Q: The target is an ester cyclase from Halobacteriales: MSIGTTDNETVVRRDIEEVWSSDGDLNAIDDTVTDDFVYHTSMMEINGPAEYREMAEETRKMFSDFDMDIEDVISSDDEVVVRYTMRGTNTGGMMGKEPTNERIEMTGIIIDRLEDGKIRERYENADELGMLVQLGVIELPPEMREIEE

The starting design is a 76-residue minibinder: LKELFKELKELFKLLEKAKQGSPKAIVELFYQIEVFNRKLIVEMAIKVDAKEEKKKKKLRKKFVKFQKKVRKHFFN

Co-folded model of the target and the binder:
């Protein structure tokens, strides 16, 4: 059953602002994604609103004051593409390691396909290796630490 | 699509190397995961017939299996 008209870009922006901000309201998920939502990342596949909420909750446990800055948005038909920068401070640790208390930065791109004014499917590619290095989860070999711009 | 199945097989092999603990192999593993994810996004954006959609679903299921193995070893 179709939901009334909704600007797809507005729905995606609201999802990002509420879900991927430490102060956001996760109840927005009920309004922004479909029941059969699938979110594909390099490390996992998230199926449905409940798993999506859990992912956001885990992120909030690892990082304080995090948010996702929208750098560019391009929309056409039922697709919305976002280029973003995510920033946060690792105050909650990760994978059994002590919190680093370092502020991290991760850039990425998402492609959302919407159905009836809600996000049905999301594909994401982000600099997850860079984030893991910043967090000290992955150590670069010495020869790789000399990288210039 | 056929090349992605081959590349995923190579990712499984790289995971086994990375499990041995070499920092270089671990960095290479996570780098190649991001590369594969990027190629998968492009492949999934292409509209195809039902037969090819079935193959895409199979590829995604195999990648999810791979992702679970990575998380189990490195994030558990």
């Amino acid at each position: 059953m179709s939901i009334g008209t909704t600007d797809n870009e507005t729905v995606v922006r609201r999802d990002i602002e509420e879900v991927w901000s430490s102060d956001g309201d996760l109840n927005a998920i009920d309004d922004t994604v479909t029941d059969d939502f699938v979110y594909h990342t390099s490390m996992m596949e998230i199926n449905g609103p409940a798993e999506y909420r859990e992912m956001a909750e885990e992120t909030r446990k690892m990082f304080s004051d995090f948010d996702m800055d929208i750098e560019d948005v391009i929309s056409s038909d039922d697709e919305v593409v976002v280029r973003y920068t995510m920033r946060g401070t690792n105050t909650g640790g990760m994978m059994g390691k002590e919190p680093t208390n370092e502020r991290i930065e991760m850039t990425g791109i998402i492609i959302d396909r919407l159905e009836d004014g809600k996000i049905r499917e999301r594909y994401e590619n982000a600099d997850e290796l860079g984030m893991l290095v910043q967090l000290g989860v992955i150590e670069l070999p010495p020869e790789m630490r000399e990288i210039e711009e | 699509l056929k090349e992605l199945f081959k590349e995923l097989k190579e990712l499984f092999k790289l995971l086994e190397k990375a499990k041995q603990g070499s920092p270089k192999a671990i960095v290479e593993l996570f780098y190649q995961i991001e590369v594969f994810n990027r190629k998968l996004i492009v492949e999934m954006a292409i509209k195809v017939d039902a037969k090819e959609e079935k193959k895409k679903k199979k590829l995604r299921k195999k990648f999810v299996k791979f992702q679970k193995k990575v998380r189990k070893h490195f994030f558990n």

How does it sit on the target?

A: All structures and effects described here come from a prediction model, not measurement, and real binding may differ. The binder uses its second and third helices. On helix 2, Ile26, Val27 and Phe30 cover a hydrophobic patch including target Leu132, Ile138, Leu140 and Met144, while Glu34, Asn37, Arg38, Ile41 and Met44 follow the target strand from Tyr123 to Asn125. On helix 3, Gln67 and Arg71 hydrogen-bond to the backbone of the target's Thr41 to Met44 loop.

Q: Taking that as the working design, is binding gained or reduced with I41A/F74N?

A: Sharply reduced, in the prediction, with no reliable bound arrangement. Binder Ile41 rests against target Tyr123, Glu124 and Asn125, whereas Phe74, on helix 3, has no steady partner. Alanine probably leaves the strand uncovered, though either mutation could be responsible. Neither is kept.

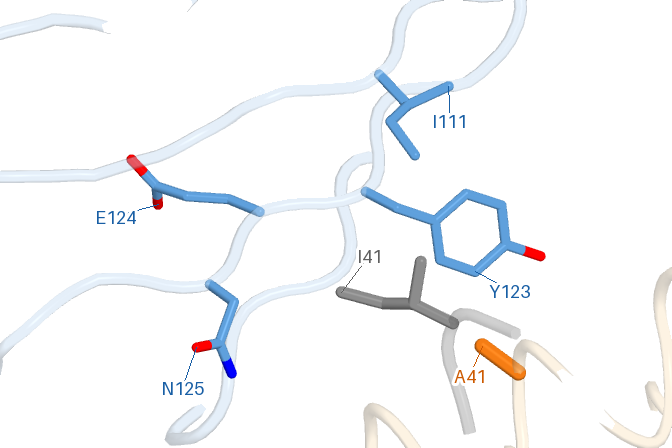
I41A laid onto the earlier pose near target Tyr123, Glu124 and Asn125, with the old side chain gray, the new one orange and target residues blue. In every panel, a dashed line is a polar contact in that particular model; the discussion ignores those that don't recur across predictions.

Q: What would you anticipate from F75L?

A: Essentially no change in predicted binding. On helix 3, binder Phe75 touches target Met43 and Met95. Leucine reaches only Met95, suggesting that the other contact is dispensable. Phe75 stays.

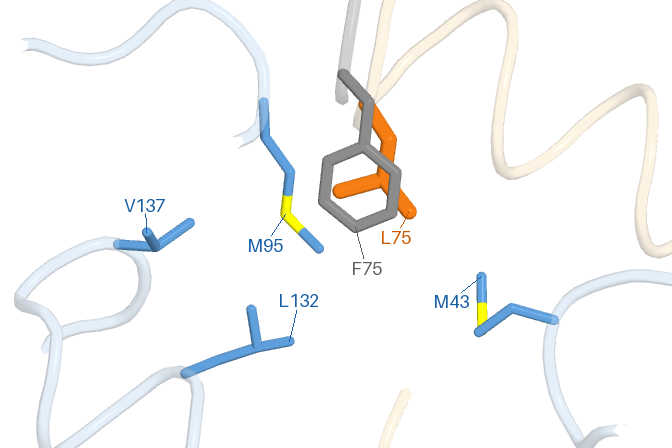
F75L beside target Met43 and Met95.

Q: Should V27N/F75V go into the design?

A: No; it is predicted to undermine binding badly, and the binder cannot be placed with confidence. Asparagine puts a polar amide where Val27 meets the greasy target Leu140 and Met144, a plausible cause, although shrinking Phe75 to valine may contribute.

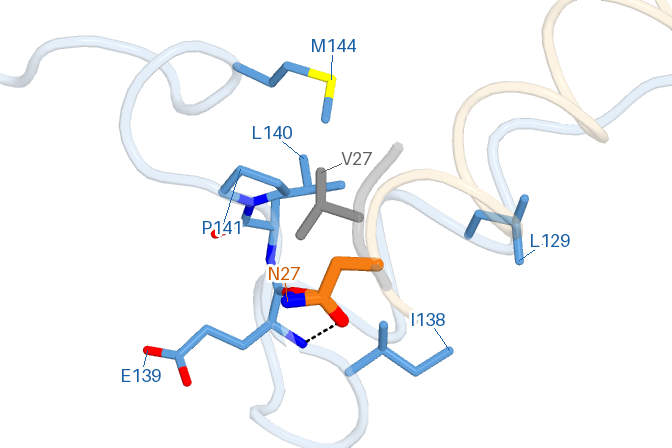
V27N near target Leu140 and Met144.

Q: I'm thinking about V27I. Worth it?

A: Probably not; binding is predicted to fall. Isoleucine is hydrophobic too and only one carbon larger, so the space by target Leu140 and Met144 may be tight. The modelled complex is too uncertain to confirm that, and Val27 stays.

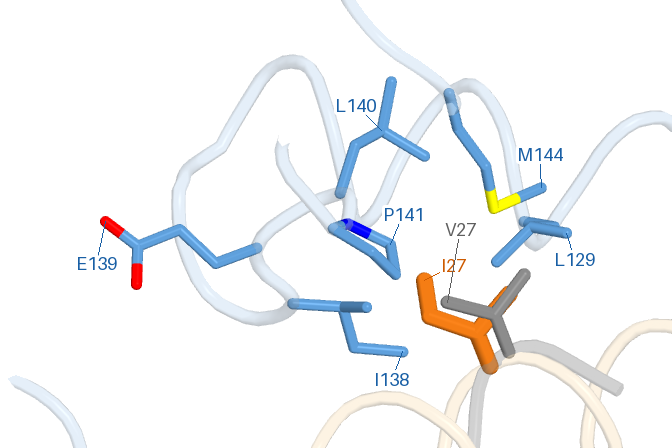
V27I near target Leu140, Pro141 and Met144.

Q: Does binding get worse or better with A45L?

A: Better, according to the prediction. Binder Ala45, at the end of helix 2, only grazes target Arg113. Leucine reaches target Ile111 and Tyr123, probably burying hydrophobic surface that a methyl group cannot. A45L joins the working design.

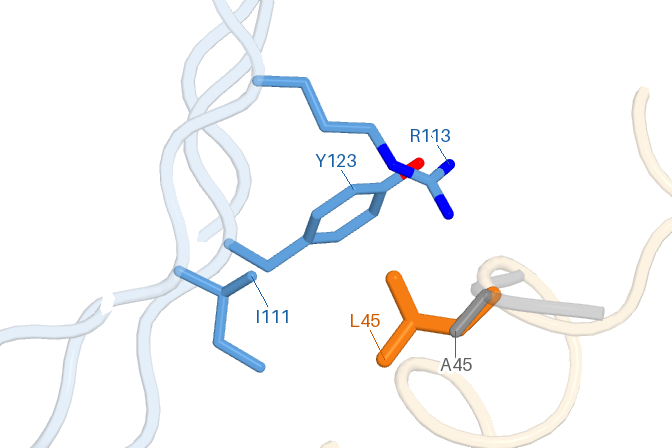
A45L with target Ile111, Arg113 and Tyr123.

Q: If V27M/Y31F/L45Y were built, would it beat the working design?

A: Probably not; it is expected to fall short. Binder Met27 trades target Leu140 for Leu129, which Phe31 also meets more fully than Tyr31 does. Binder Tyr45 keeps leucine's partners and adds target Arg113. Losing Leu140 may outweigh these additions, but the step doesn't separate the mutations, and all are dropped.

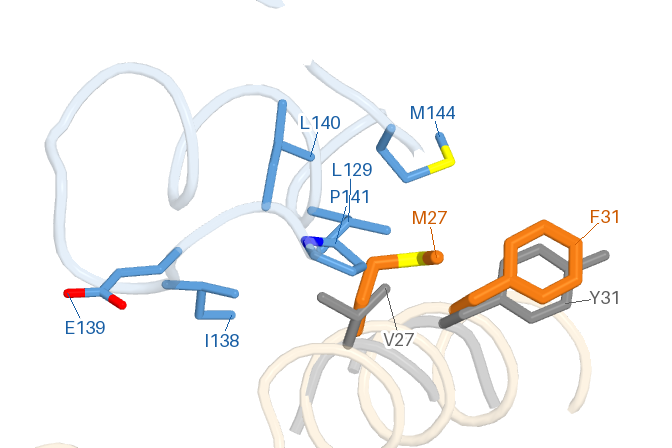
V27M/Y31F near target Leu129, Leu140 and Met144.

Q: Is binding gained or reduced with P23Q/M44S?

A: Gained, as modelled. Early in helix 2, Pro23 only brushes the target, while glutamine hydrogen-bonds to the backbone of target Glu139. Binder Ser44 still touches target Tyr123, and binder Ile33 picks up target Met43. Both mutations carry forward, with the credit unresolved.

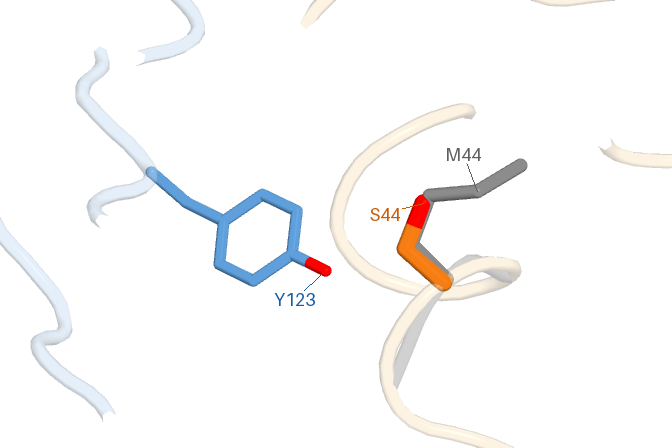
M44S beside target Tyr123.

Q: What outcome would you anticipate for Q67V?

A: A steep predicted decline. Binder Gln67 hydrogen-bonds to the backbone of target Thr41 and Ser42 and lies against Met43 and Met44. Valine's side chain cannot make those bonds and retains only Met43. New contacts on helix 2 apparently don't compensate, so Gln67 stays.

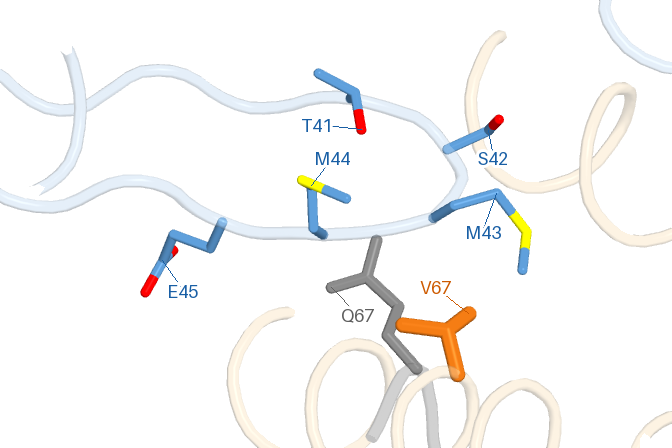
Q67V against target Thr41, Ser42, Met43 and Met44.

Q: Should Q23P/V48K go in?

A: It's optional; predicted binding seems unaffected. Restoring proline removes the bond to target Glu139, and binder loop position 48 has no lasting contact either way. This hints that M44S matters more in the earlier pair, without isolating it. The working design is unchanged.

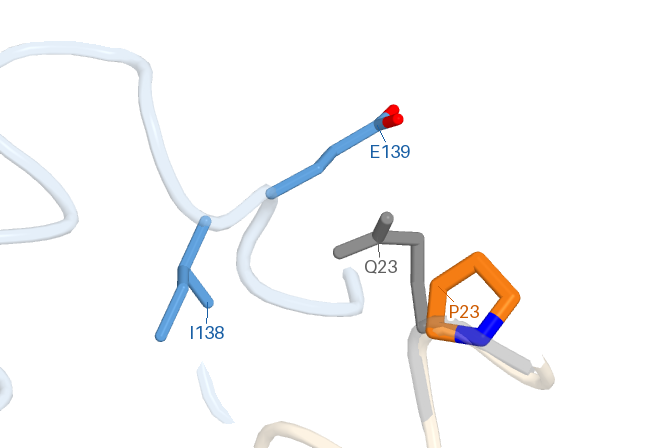
Q23P near target Ile138 and Glu139.

Q: How about K24Y/I46K? Worth it?

A: Probably, yes; a gain in binding is predicted. Binder Lys24 hardly reaches target Pro141, whereas tyrosine lies against it and hydrogen-bonds to target Glu143. Binder loop position 46 has no steady contact before or after, but neighbouring Leu45 gains a backbone bond to target Arg113 and contact with Tyr123. Either end of the helix could supply the benefit, and both mutations are kept.

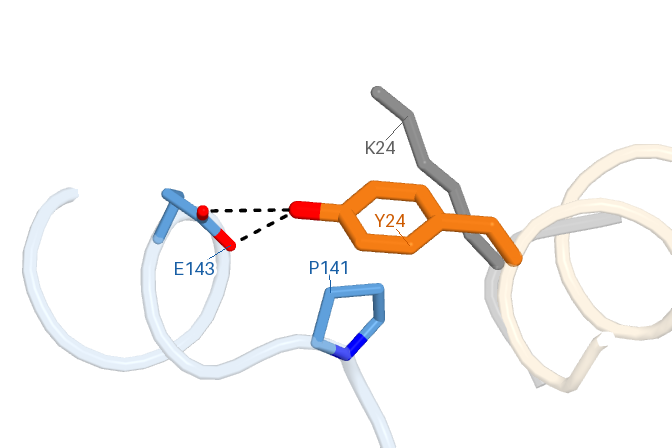
K24Y with target Pro141 and Glu143.

Q: Does binding get worse or better with N37E/I41R?

A: Much worse, the model predicts, and it finds no dependable placement. Binder Asn37 hydrogen-bonds to the backbone of target Glu124, and Ile41 leans on target Tyr123. Burying charged side chains against this strand is probably costly. The pair is discarded.

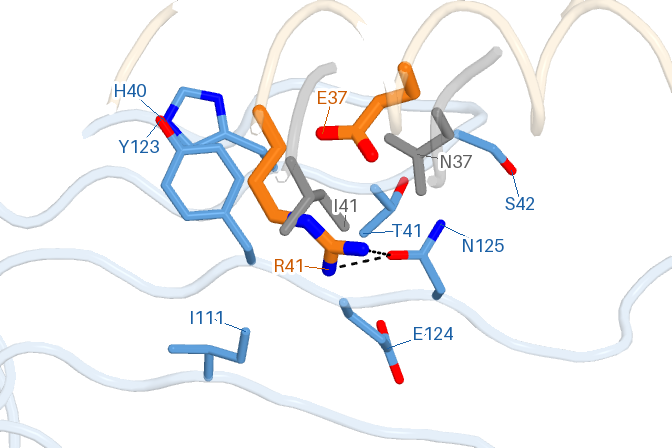
N37E/I41R near target Ser42, Tyr123 and Glu124.

Q: Would E34N/L40Y/E43A beat the working design?

A: Most likely, yes; predicted binding improves. Binder Glu34 sits near the likewise negative target Asp127. Asparagine removes that likely repulsion, keeps the backbone bond to target Asn125, and adds hydrogen bonds to Asn125 and the Ala126 backbone. Binder Tyr40 just skims target His40 and Tyr123, and position 43 stays out of contact. Elsewhere, binder Arg60 swaps a bond to target His40 for a salt bridge with Glu45. All three mutations carry forward, their shares unknown.

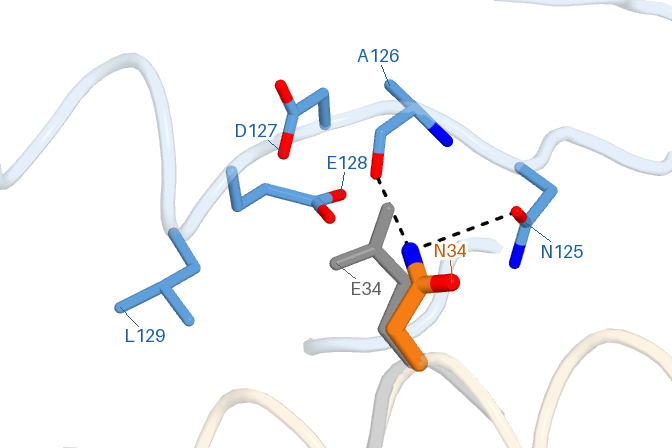
E34N beside target Asn125, Ala126 and Asp127.

Q: Is binding gained or reduced with F30W?

A: Neither; it is predicted to stay level. Tryptophan keeps phenylalanine's partners, target Met43, Leu129, Leu132 and Ile138, and adds Glu128, while binder Tyr24 loses its hydrogen bond. The patch seems to accept either aromatic side chain, and Phe30 remains.

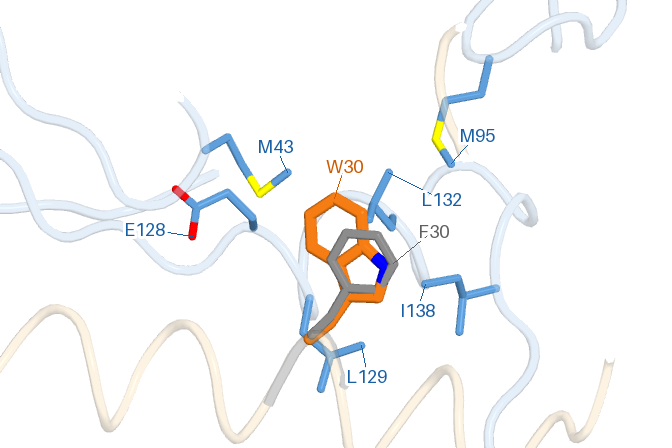
F30W among target Met43, Leu129, Leu132 and Ile138.

Q: What would you anticipate from N37T?

A: A decline in computed binding. Threonine hydrogen-bonds to target Ser42 but gives up the Glu124 backbone, and binder Ile33, Asn34 and Phe63 each lose a contact. Asparagine's longer reach probably helps bridge the target's loop and strand, so it stays.

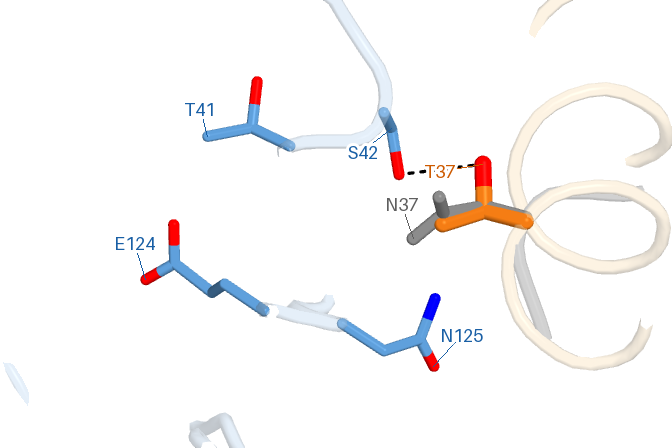
N37T with target Ser42 and Glu124.

Q: Should R71Y/F74Y go in?

A: It's optional; binding looks unaffected in the model. Binder Tyr71 loses arginine's bond to the target Met43 backbone but still touches Met44, and either ring at position 74 meets target Met95. Helix 3 sheds some packing while binder Asn34 gains a bond to target Glu128, perhaps balancing out. Neither mutation is adopted.

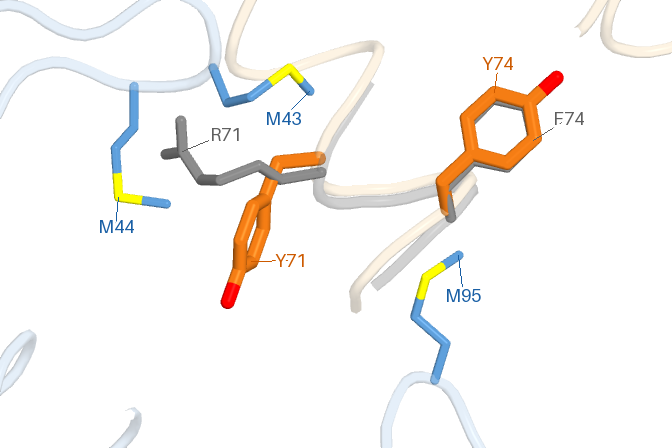
R71Y/F74Y near target Met43, Met44 and Met95.

Q: I'm considering F30N/Y31G. Worth it?

A: Probably not; binding is predicted to fall heavily, leaving no trustworthy complex. Asparagine removes the binder ring covering the hydrophobic patch. Binder Tyr31 scarcely meets target Leu129, but glycine could destabilize helix 2. Both may hurt, and neither is kept.

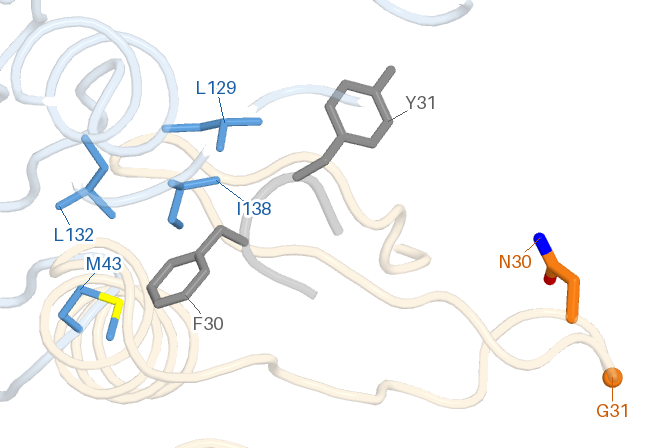
F30N/Y31G laid onto the earlier pose near target Met43, Leu129, Leu132 and Ile138.

Q: Is binding worse or better with Y24F?

A: Most likely neither, by the prediction. Removing the hydroxyl ends the bond to target Glu143, while the ring stays against Pro141 and Met144. That bond appears to add little, though Tyr24 is retained.

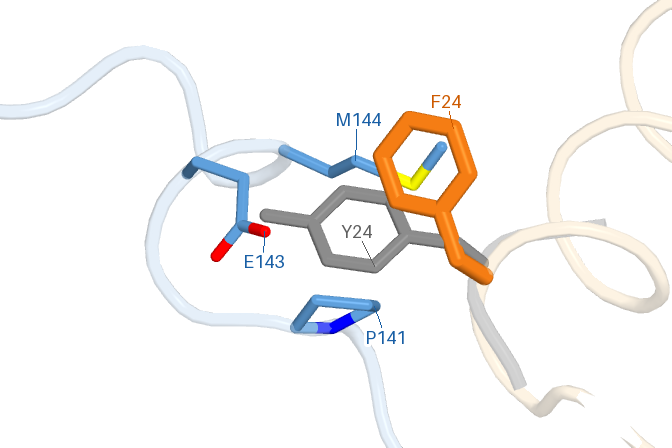
Y24F beside target Pro141, Glu143 and Met144.

Q: Would Y24N beat the working design?

A: Probably not; they are expected to be even. Asparagine touches only target Pro141, which binder Val27 now also reaches. Even the ring seems dispensable, but without a gain Tyr24 stays.

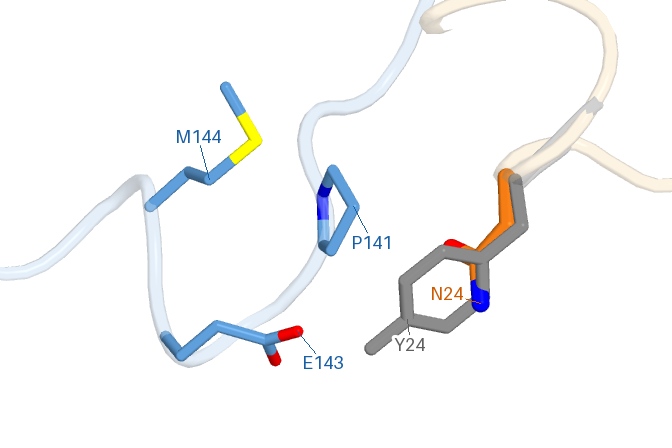
Y24N beside target Pro141, Glu143 and Met144.

Q: Is binding gained or reduced with I41Y/F63M/F75L?

A: Greatly reduced, in the prediction, and the contacts don't readily explain it. Binder Tyr41 adds packing and bonds to the backbone of target His40 and Glu124. On helix 3, Met63 nearly leaves target Ser42, Leu75 adds target Met43, and Val70 and Phe74 lose their contacts. F75L alone is neutral in an earlier step, so suspicion leans toward the other two. None is kept.

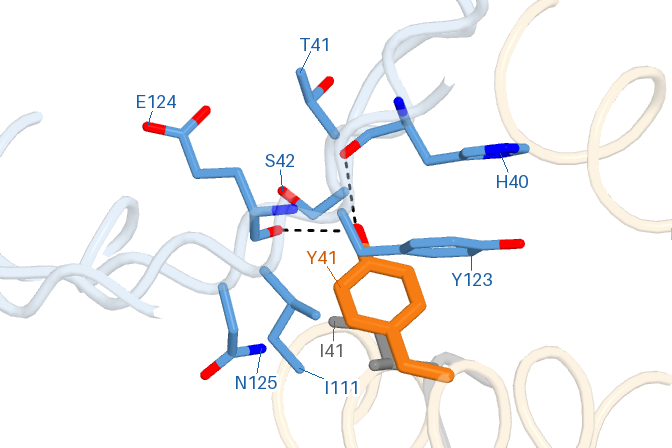
I41Y among target His40, Tyr123, Glu124 and Asn125.

Q: Which design comes out best overall?

A: The one carrying P23Q/K24Y/E34N/L40Y/E43A/M44S/A45L/I46K, predicted to bind far better than the start and with a confidently modelled interface: LKELFKELKELFKLLEKAKQGSQYAIVELFYQINVFNRKYIVASLKKVDAKEEKKKKKLRKKFVKFQKKVRKHFFN

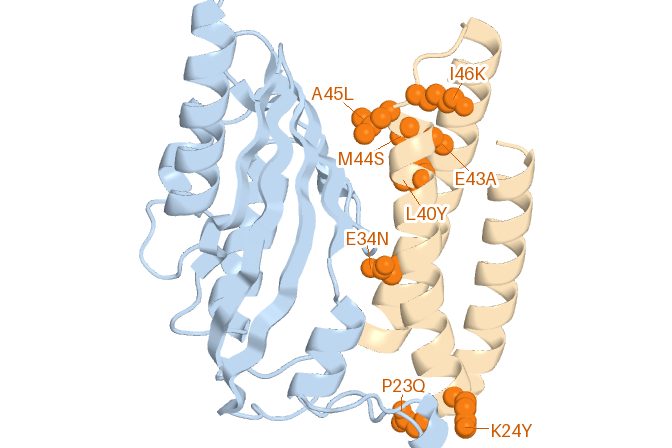
The final complex, with the target pale blue, the binder pale orange and side chains that differ from the start as orange spheres.

Q: What does this target want from a binder?

A: The predictions favor a compact valine at binder position 27 and an aromatic ring at 30 for the hydrophobic patch. Along the target's strands they favor Asn37 for backbone hydrogen bonding and Leu45 for hydrophobic packing, plus, on evidence from combined mutations only, a neutral Asn34 near target Asp127 and an aliphatic Ile41. On helix 3 they favor Gln67, whose amide holds the target loop's backbone. Binder positions 23, 24, 71, 74 and 75 tolerate some variation.

They disfavor larger side chains at 27, threonine at 37 and valine at 67, along with combinations that make 27 or 30 polar, charge 37 and 41, or resize 41. Extra contacts alone don't ensure better predicted binding.